# Fitting an antibody to an acidic face of RimO

A surface crowded with carboxylates is awkward to bind. Each charge is comfortable in water, and a partner that covers it must compensate for the lost solvation. That is the problem at this site on the MTTase N-terminal domain of RimO, the ribosomal protein uS12 methylthiotransferase from Shewanella sp.

Target sequence: NRIGFVSLGCPKNLVDSERILTQLRIDGYEVTNSYDNADLVIVNTCGFIDAAVEESLDAVREALEENGKVIVTGCLGAKENQIREVHPDVLEITGPHSYEAVLKHVHKYVP

Starting antibody Fv: VH: QVQLVQSGAEVKKPGASVKVSCKASGYTFTDHGMHWVRQAPGQGLEWMGYINPDSGATSYHQNFKDRVTMTRDTSISTAYMELSRLRSDDTAVYYCARQPSKKGLEMIMDIWGQGTTVTVSS VL: DIVMSQSPSSLSASVGDRVTITCKSSQSLYSSRTKRNYLAWYQQKPGKSPKLLIYWASTRESGVPDRFSGSGSGTDFTLTISSLQPEDFATYYCQQSYILATFGQGTKLEIK

Predicted starting complex, target first:
Amino acid sequence: NRIGFVSLGCPKNLVDSERILTQLRIDGYEVTNSYDNADLVIVNTCGFIDAAVEESLDAVREALEENGKVIVTGCLGAKENQIREVHPDVLEITGPHSYEAVLKHVHKYVP
Amino acid sequence: QVQLVQSGAEVKKPGASVKVSCKASGYTFTDHGMHWVRQAPGQGLEWMGYINPDSGATSYHQNFKDRVTMTRDTSISTAYMELSRLRSDDTAVYYCARQPSKKGLEMIMDIWGQGTTVTVSS
Amino acid sequence: DIVMSQSPSSLSASVGDRVTITCKSSQSLYSSRTKRNYLAWYQQKPGKSPKLLIYWASTRESGVPDRFSGSGSGTDFTLTISSLQPEDFATYYCQQSYILATFGQGTKLEIK
Repeated sequence: NRIGFVSLGCPKNLVDSERILTQLRIDGYEVTNSYDNADLVIVNTCGFIDAAVEESLDAVREALEENGKVIVTGCLGAKENQIREVHPDVLEITGPHSYEAVLKHVHKYVP
Repeated sequence: QVQLVQSGAEVKKPGASVKVSCKASGYTFTDHGMHWVRQAPGQGLEWMGYINPDSGATSYHQNFKDRVTMTRDTSISTAYMELSRLRSDDTAVYYCARQPSKKGLEMIMDIWGQGTTVTVSS
Repeated sequence: DIVMSQSPSSLSASVGDRVTITCKSSQSLYSSRTKRNYLAWYQQKPGKSPKLLIYWASTRESGVPDRFSGSGSGTDFTLTISSLQPEDFATYYCQQSYILATFGQGTKLEIK
């Protein structure tokens, strides 16, 4: 029951990341920064500027390549069509401030 | 042996639709993405789109986005590409192509079908 | 779309020659996160389906003869055939896999 977590470096992502991490630990999941040892990877993205969008999409690519079971959330998640068009193999995409949706998806794929 | 076998040649009039099938064998169909690529006579390869056969999720090139539909039937290991509102410049050979399951090979095409010739003429 | 440009458009060579085909992309295909160049090469013989030769710019697909090699990084890539054989008559395509897929226009190789 190990969850990989990648948070891109927006100040907004830091707050959302702490909420997600805290609840995952309360729910009994082990959180790791390793892709290979995780049952699922969450990428908490940033999309405020074009360079952050490119970095976020590249981080999603890395997670898909190293693990394959990827949930995307954060600011870029509000642009679901943009993410899904480039990375159709992502399991779920949620927007910012949707930590309950992220947790629901985690429970679905890693009960 | 891994192979992709496509449906036979089609002749269509402008304005019609065509649906090409691609039956996979020799591997686990849902473990590998499927691409569609076309080639007009004397021209190069043109990527049309991708389908994840497990989830059904698709990604289409913007030139085809409003006219193409990619689907699959996992019970018979078959992928489909339907192109609507056909024009004469849609005359081409249409290929399905398998994506490897190995990590890092997304959008790479390792096994190709034999191709399906679609001719659009009045 | 990432634009892929090949040169030359066509060339003729003799059996035993060393042949070089180049491919340029309109933006870098390198990811510093994965440390990979997302560039593939395909061979297509007349009347046949394409065949994958090279992926990640320089890694040969299984069963591809070692006279085929790929090199380059970023925006500039090269396919080399070190000693041309009669069966190498074909059209060669580069393809970026960094953002979806885009093929180059092709390079037709004719054997004298």

All structures and binding effects described here are computed predictions rather than measurements. Antibody residues are marked HC (heavy chain) or LC (light chain), and unmarked residues are the target's. Numbering runs sequentially along each chain.

Initially, CDR-L1 lies against the helix bearing Glu55, Asp58, Glu62 and Glu65, while CDR-H2 meets Glu85, Pro88 and Asp89. Each round mutates the parent sequence, the best design so far, and only improvements carry forward.

## CDR-L3 and its heavy-chain neighbours

### Round 1

Problem: What do HC S59M, LC Y98S and LC L100F do together?

Solution: They are predicted to weaken binding greatly. In the parent sequence, HC Ser59 hydrogen-bonds to the Glu85 backbone, LC Tyr98 rests against Arg61, and LC Leu100 meets Val86. The mutant cannot be placed reliably, and no single mutation can be blamed.

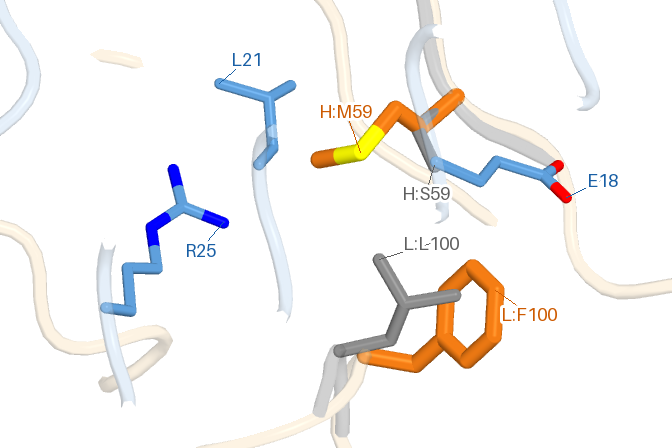
HC S59M and LC L100F near Glu18, Leu21 and Arg25, with the old binder overlaid on the new pose (old side chains gray, new orange, target blue). These views use one predicted model apiece and draw its polar contacts as dashes; the text goes by what most predictions agree on, which may be fewer bonds.

### Round 2

Problem: How does HC Q99D fare with LC L100G?

Solution: The pair is far inferior by the score, with no dependable pose. Plausibly, aspartate repels Asp89, which the glutamine grazes, while glycine gives up the packing against Val86.

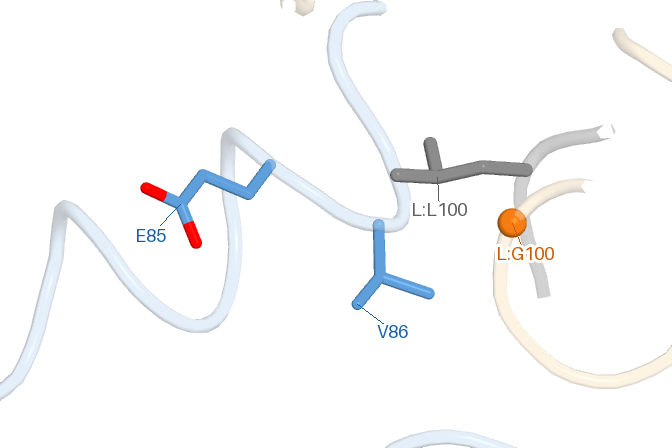
LC L100G beside Glu85 and Val86.

## The glutamate-rich helix

### Round 3

Problem: What follows from HC K103G, HC G104K and LC T34R?

Solution: Binding is predicted to strengthen, and all three enter the parent sequence. HC position 103 loses its hold on Glu65 and Glu66, and HC Lys104 finds no lasting partner. Where LC Thr34 only leans on the helix, however, arginine forms salt bridges with Glu62, Glu65 and Glu66. Charge matching is a plausible explanation, though this round does not isolate it.

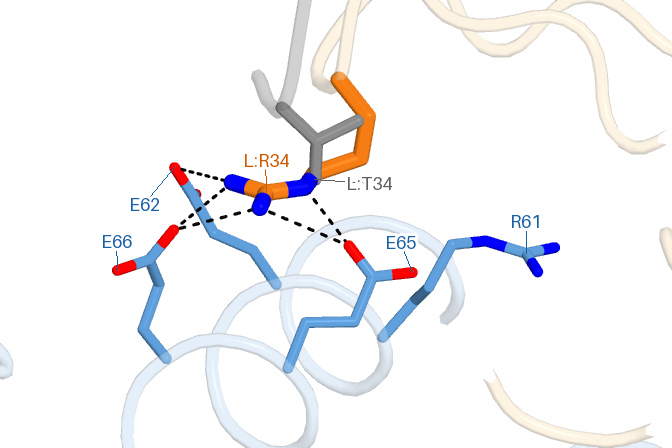
LC T34R with Arg61, Glu62, Glu65 and Glu66.

## Around Asp89

### Round 4

Problem: What does HC N52R do in CDR-H2?

Solution: It is inferior by the score. The asparagine's hydrogen bond to Asp89 gives way to bonds with the Gly68 and Asp89 backbones, without a salt bridge. HC Tyr50 and HC Met107 both lose Pro88, suggesting that the longer side chain disturbs nearby packing.

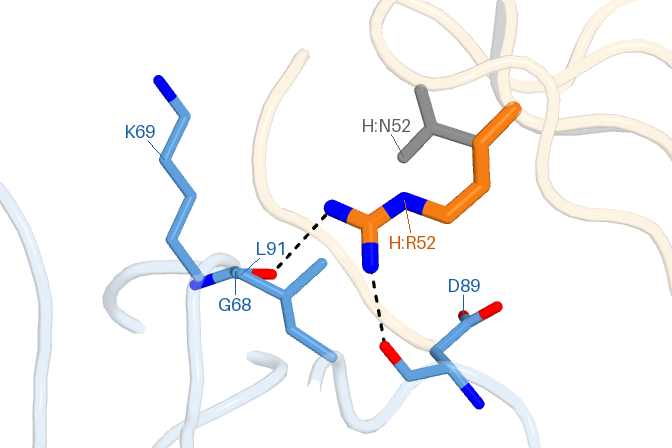
HC N52R near Gly68 and Asp89, with the old binder overlaid on the new pose.

### Round 5

Problem: How does the interface respond to HC E106L?

Solution: The mutation is predicted to strengthen binding and is kept. The glutamate hydrogen-bonds to His87 but sits near the negative Asp89, whereas leucine nestles against Leu64 and Glu65. Relieving repulsion and adding nonpolar contact probably outweigh the lost bond.

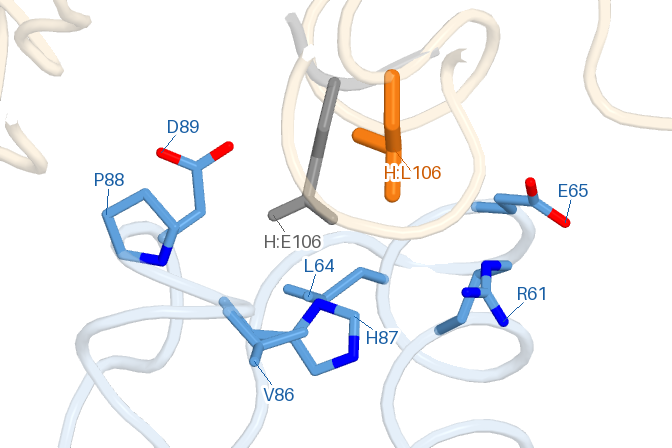
HC E106L among Leu64, Glu65, His87 and Asp89.

## CDR-H3 and CDR-L1 at the helix end

### Round 6

Problem: What comes of combining HC G103R, HC K104G and HC L105P?

Solution: Predicted binding is essentially unchanged. From positions that previously offered little contact, HC Arg103 reaches Glu66 and Asn67, and HC Gly104 bonds backbone to backbone with Glu65. The proline finds no steady partner.

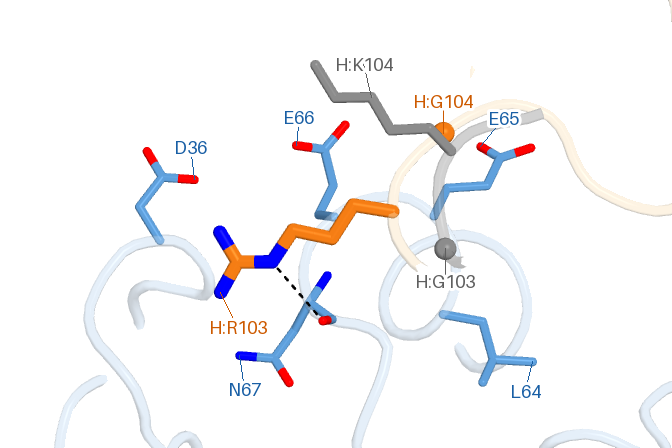
HC G103R and HC K104G near Glu65, Glu66 and Asn67.

### Round 7

Problem: What if HC G103R and HC K104G accompany LC R34T?

Solution: The result is comparable by the score. Threonine surrenders the salt bridges of LC Arg34, but HC Arg103 settles along Glu65 to Asn67 and LC Arg36 pairs with Glu66, perhaps compensating.

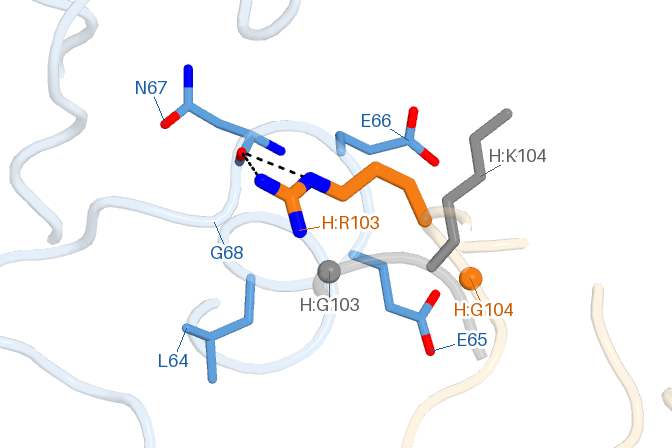
HC G103R and HC K104G beside Leu64 through Gly68.

### Round 8

Problem: How about HC G103R, HC L105P and LC R34T?

Solution: Predicted binding stays level. LC positions 34 and 36 lose salt bridges, and the proline only skims Glu65. A new bridge from HC Arg103 to Asp36 may help offset the losses.

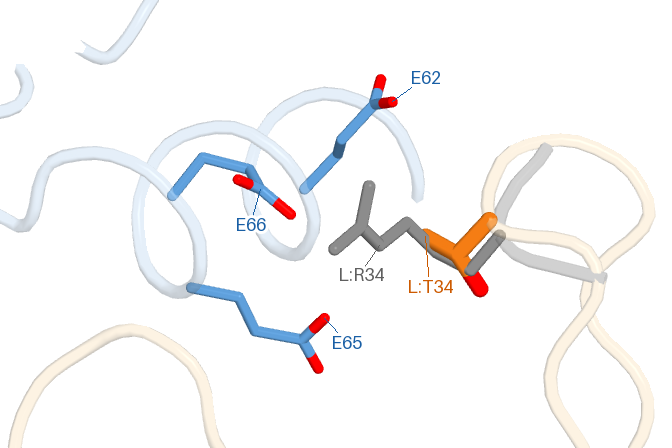
LC R34T facing Glu62, Glu65 and Glu66.

### Round 9

Problem: What does HC G103R do alone?

Solution: It roughly ties with the parent sequence. Like the glycine, this arginine hardly engages the target, although HC Lys104 gains packing. Its changing partners across rounds suggest it has no fixed site.

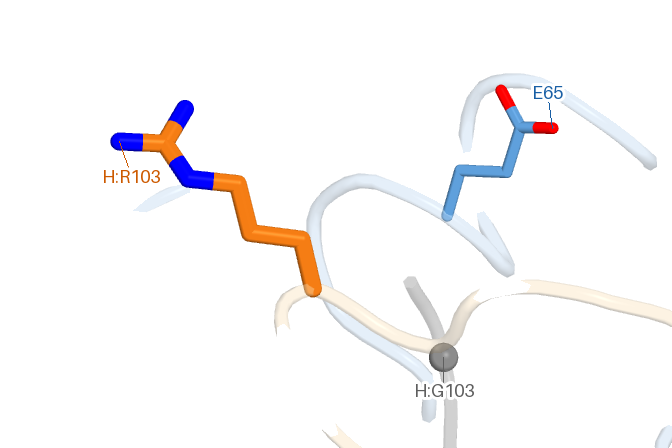
HC G103R near Glu65, with the old binder overlaid on the new pose.

## Heavy-chain packing at Pro88 and Leu64

### Round 10

Problem: What is the effect of HC M107I?

Solution: It is predicted to weaken binding slightly. The shorter, branched isoleucine loses methionine's contact with Pro88. That contact also disappears without penalty in round 7, so it is an incomplete explanation.

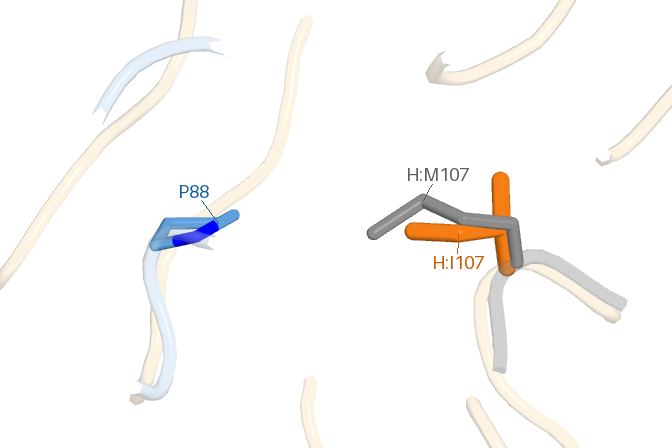
HC M107I beside Pro88.

### Round 11

Problem: Where do HC A57M and HC L106M lead?

Solution: The score hardly moves. HC Met57 reaches Arg84, where alanine only brushes Pro88. HC Met106 keeps leucine's contacts and adds Arg61, suggesting that either nonpolar side chain fits.

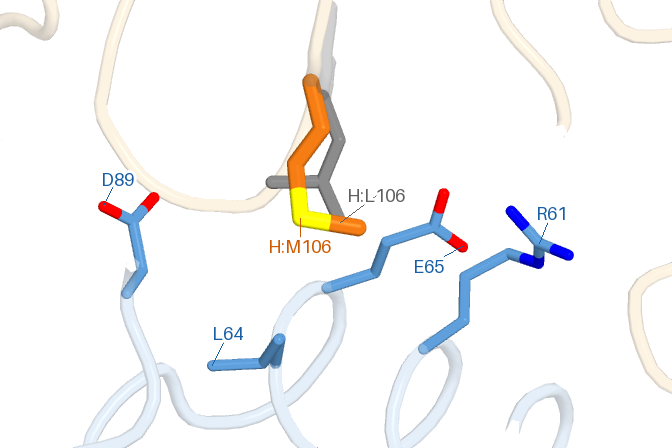
HC L106M with Arg61, Leu64 and Glu65.

## From Glu62 to Gly68

### Round 12

Problem: What happens with HC G103W, LC R34L and LC Y38H?

Solution: Predicted binding is about the same. Leucine lies along the helix without arginine's salt bridges, and histidine preserves tyrosine's hydrogen bond to Glu65. Tryptophan adds contact from Glu66 to Gly68, so packing may be replacing charge pairing.

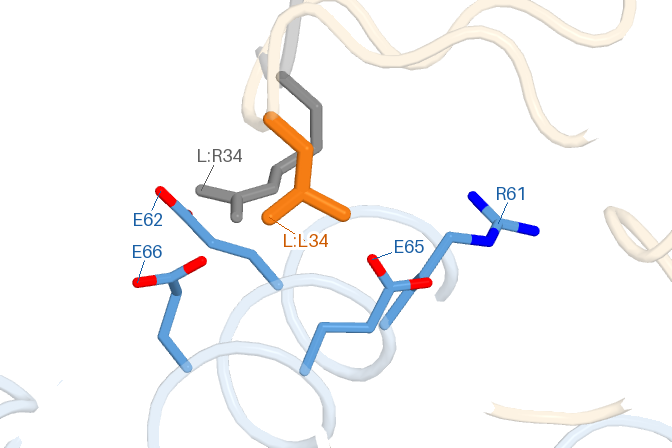
LC R34L against Arg61, Glu62, Glu65 and Glu66.

### Round 13

Problem: How does HC G103K fare alone?

Solution: It is comparable by the score. Lysine adds a hydrogen bond to the Asn67 backbone, but LC Arg33 loses Glu55 and HC Met107 loses Pro88, possibly cancelling the gain.

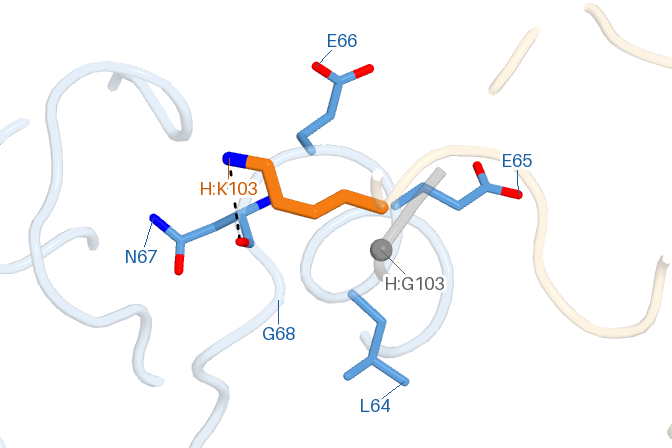
HC G103K near Glu65, Glu66 and Asn67.

### Round 14

Problem: What does pairing HC G103R with LC R34T yield?

Solution: Little changes in predicted binding. LC Thr34 retains only Glu62, LC Arg36 loses its bridge to Glu65, and HC Arg103 makes glancing contact. A new bridge from HC Lys104 to Glu66 only partly explains the tolerance.

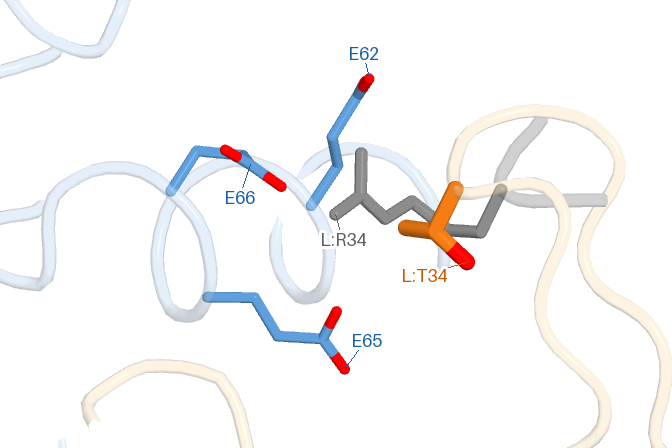
LC R34T beside Glu62, Glu65 and Glu66.

## Along the helix from Glu54

### Round 15

Problem: What do HC G103K and LC I99R do together?

Solution: They are slightly superior by the score, and both join the parent sequence. Isoleucine scarcely reaches Val86, whereas LC Arg99 lies against Leu57 and Val86 and pairs with Glu54, albeit near the positive Arg61. HC Lys103 merely grazes Glu65 and is neutral alone, so the arginine probably supplies the small gain.

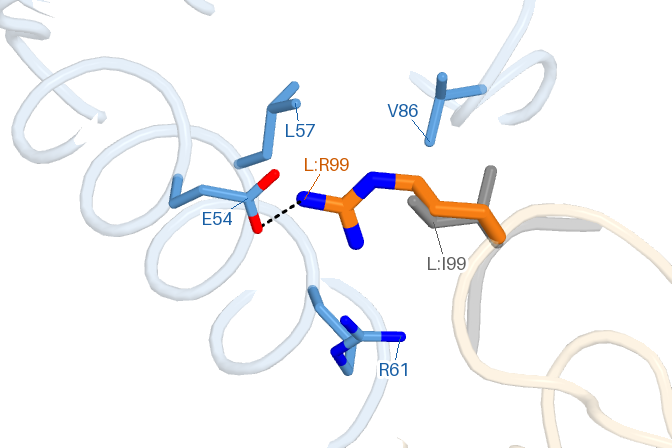
LC I99R among Glu54, Leu57, Arg61 and Val86.

### Round 16

Problem: What does LC R34T do on its own?

Solution: It is predicted to weaken binding. Threonine touches Tyr35, Glu62 and Glu66, but the salt bridges vanish, the pose shifts, and CDR-L1 loses contacts with Asp58. The earlier neutral reversions all include HC Arg103 and lack LC Arg99, so the value of LC Arg34 seems to depend on context.

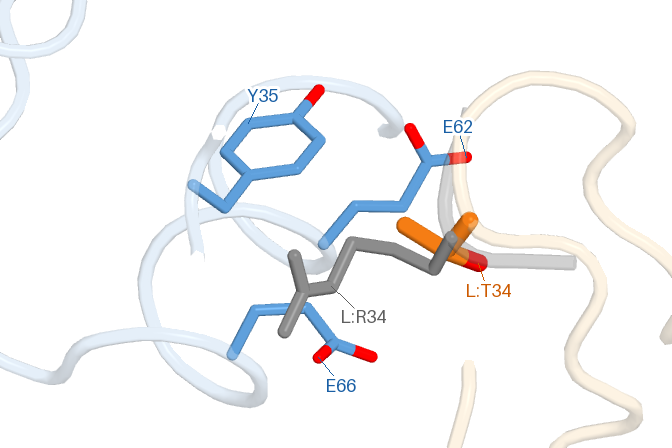
LC R34T near Tyr35, Glu62 and Glu66, with the old binder overlaid on the new pose.

### Round 17

Problem: How do HC K104N and HC L106H fare?

Solution: The pair is inferior by the score. Asparagine keeps lysine's contact with Glu65, while histidine abandons leucine's packing on Leu64 and Glu65. The more polar histidine is the likelier cause, though neither mutation is tested alone.

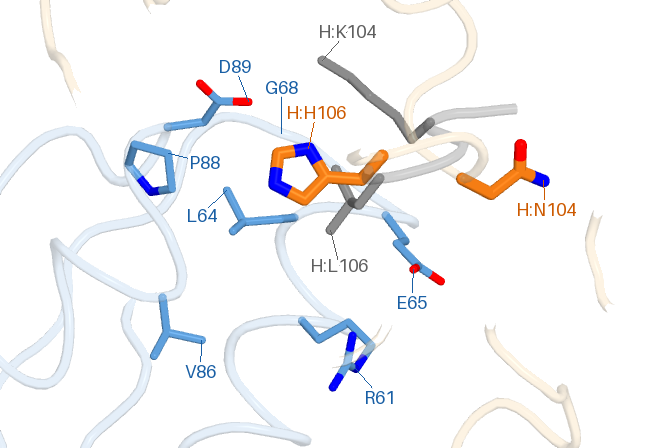
HC L106H and HC K104N near Leu64, Glu65, Pro88 and Asp89.

### Round 18

Problem: What changes with LC R99Y?

Solution: Predicted binding holds steady, so arginine stays. Tyrosine also covers Leu57 and Val86, and replaces the Glu54 salt bridge with a hydrogen bond. Reach and a polar tip may matter more here than charge.

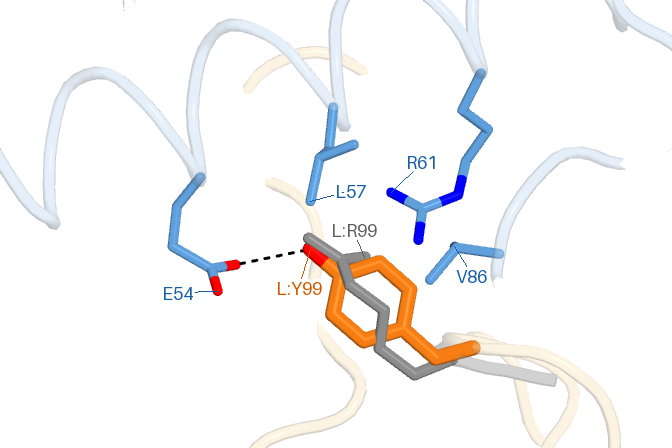
LC R99Y with Glu54, Leu57, Arg61 and Val86.

## The whole interface

The best design comes from round 15 and is far superior to the start by the score, with a confidently predicted interface. It carries HC G104K, HC E106L, LC T34R and LC I99R, while HC position 103 has returned to lysine.

Final sequence: VH: QVQLVQSGAEVKKPGASVKVSCKASGYTFTDHGMHWVRQAPGQGLEWMGYINPDSGATSYHQNFKDRVTMTRDTSISTAYMELSRLRSDDTAVYYCARQPSKKKLLMIMDIWGQGTTVTVSS VL: DIVMSQSPSSLSASVGDRVTITCKSSQSLYSSRRKRNYLAWYQQKPGKSPKLLIYWASTRESGVPDRFSGSGSGTDFTLTISSLQPEDFATYYCQQSYRLATFGQGTKLEIK

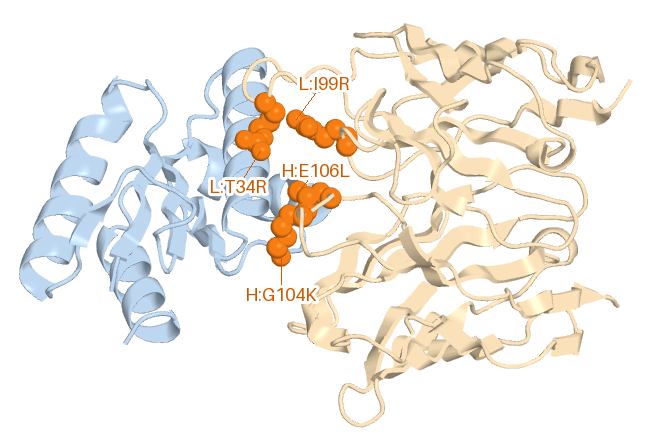
The final complex, with the target pale blue, the binder pale orange and side chains that differ from the start as orange spheres.

The predictions favor positive charge along the acidic helix, where LC Arg33, LC Arg34 and LC Arg36 engage Glu55, Glu62, Glu65 and Glu66. They favor a nonpolar side chain, leucine or probably methionine, at HC 106 against Leu64, and a long side chain with a polar tip, arginine or tyrosine, at LC 99. HC Tyr50 and the compact HC Asn52 supply hydrogen bonds to Asp89, while HC 103 tolerates varied chemistry.

They disfavor acidic side chains near Asp89, arginine at HC 52, probably histidine at HC 106 and, mildly, isoleucine at HC 107. HC Ser59, LC Tyr98 and LC Leu100 look worth preserving, though that evidence comes only from combined mutations. Even on this acidic face, added positive charge appears to help only where it reaches a carboxylate without disturbing the surrounding packing.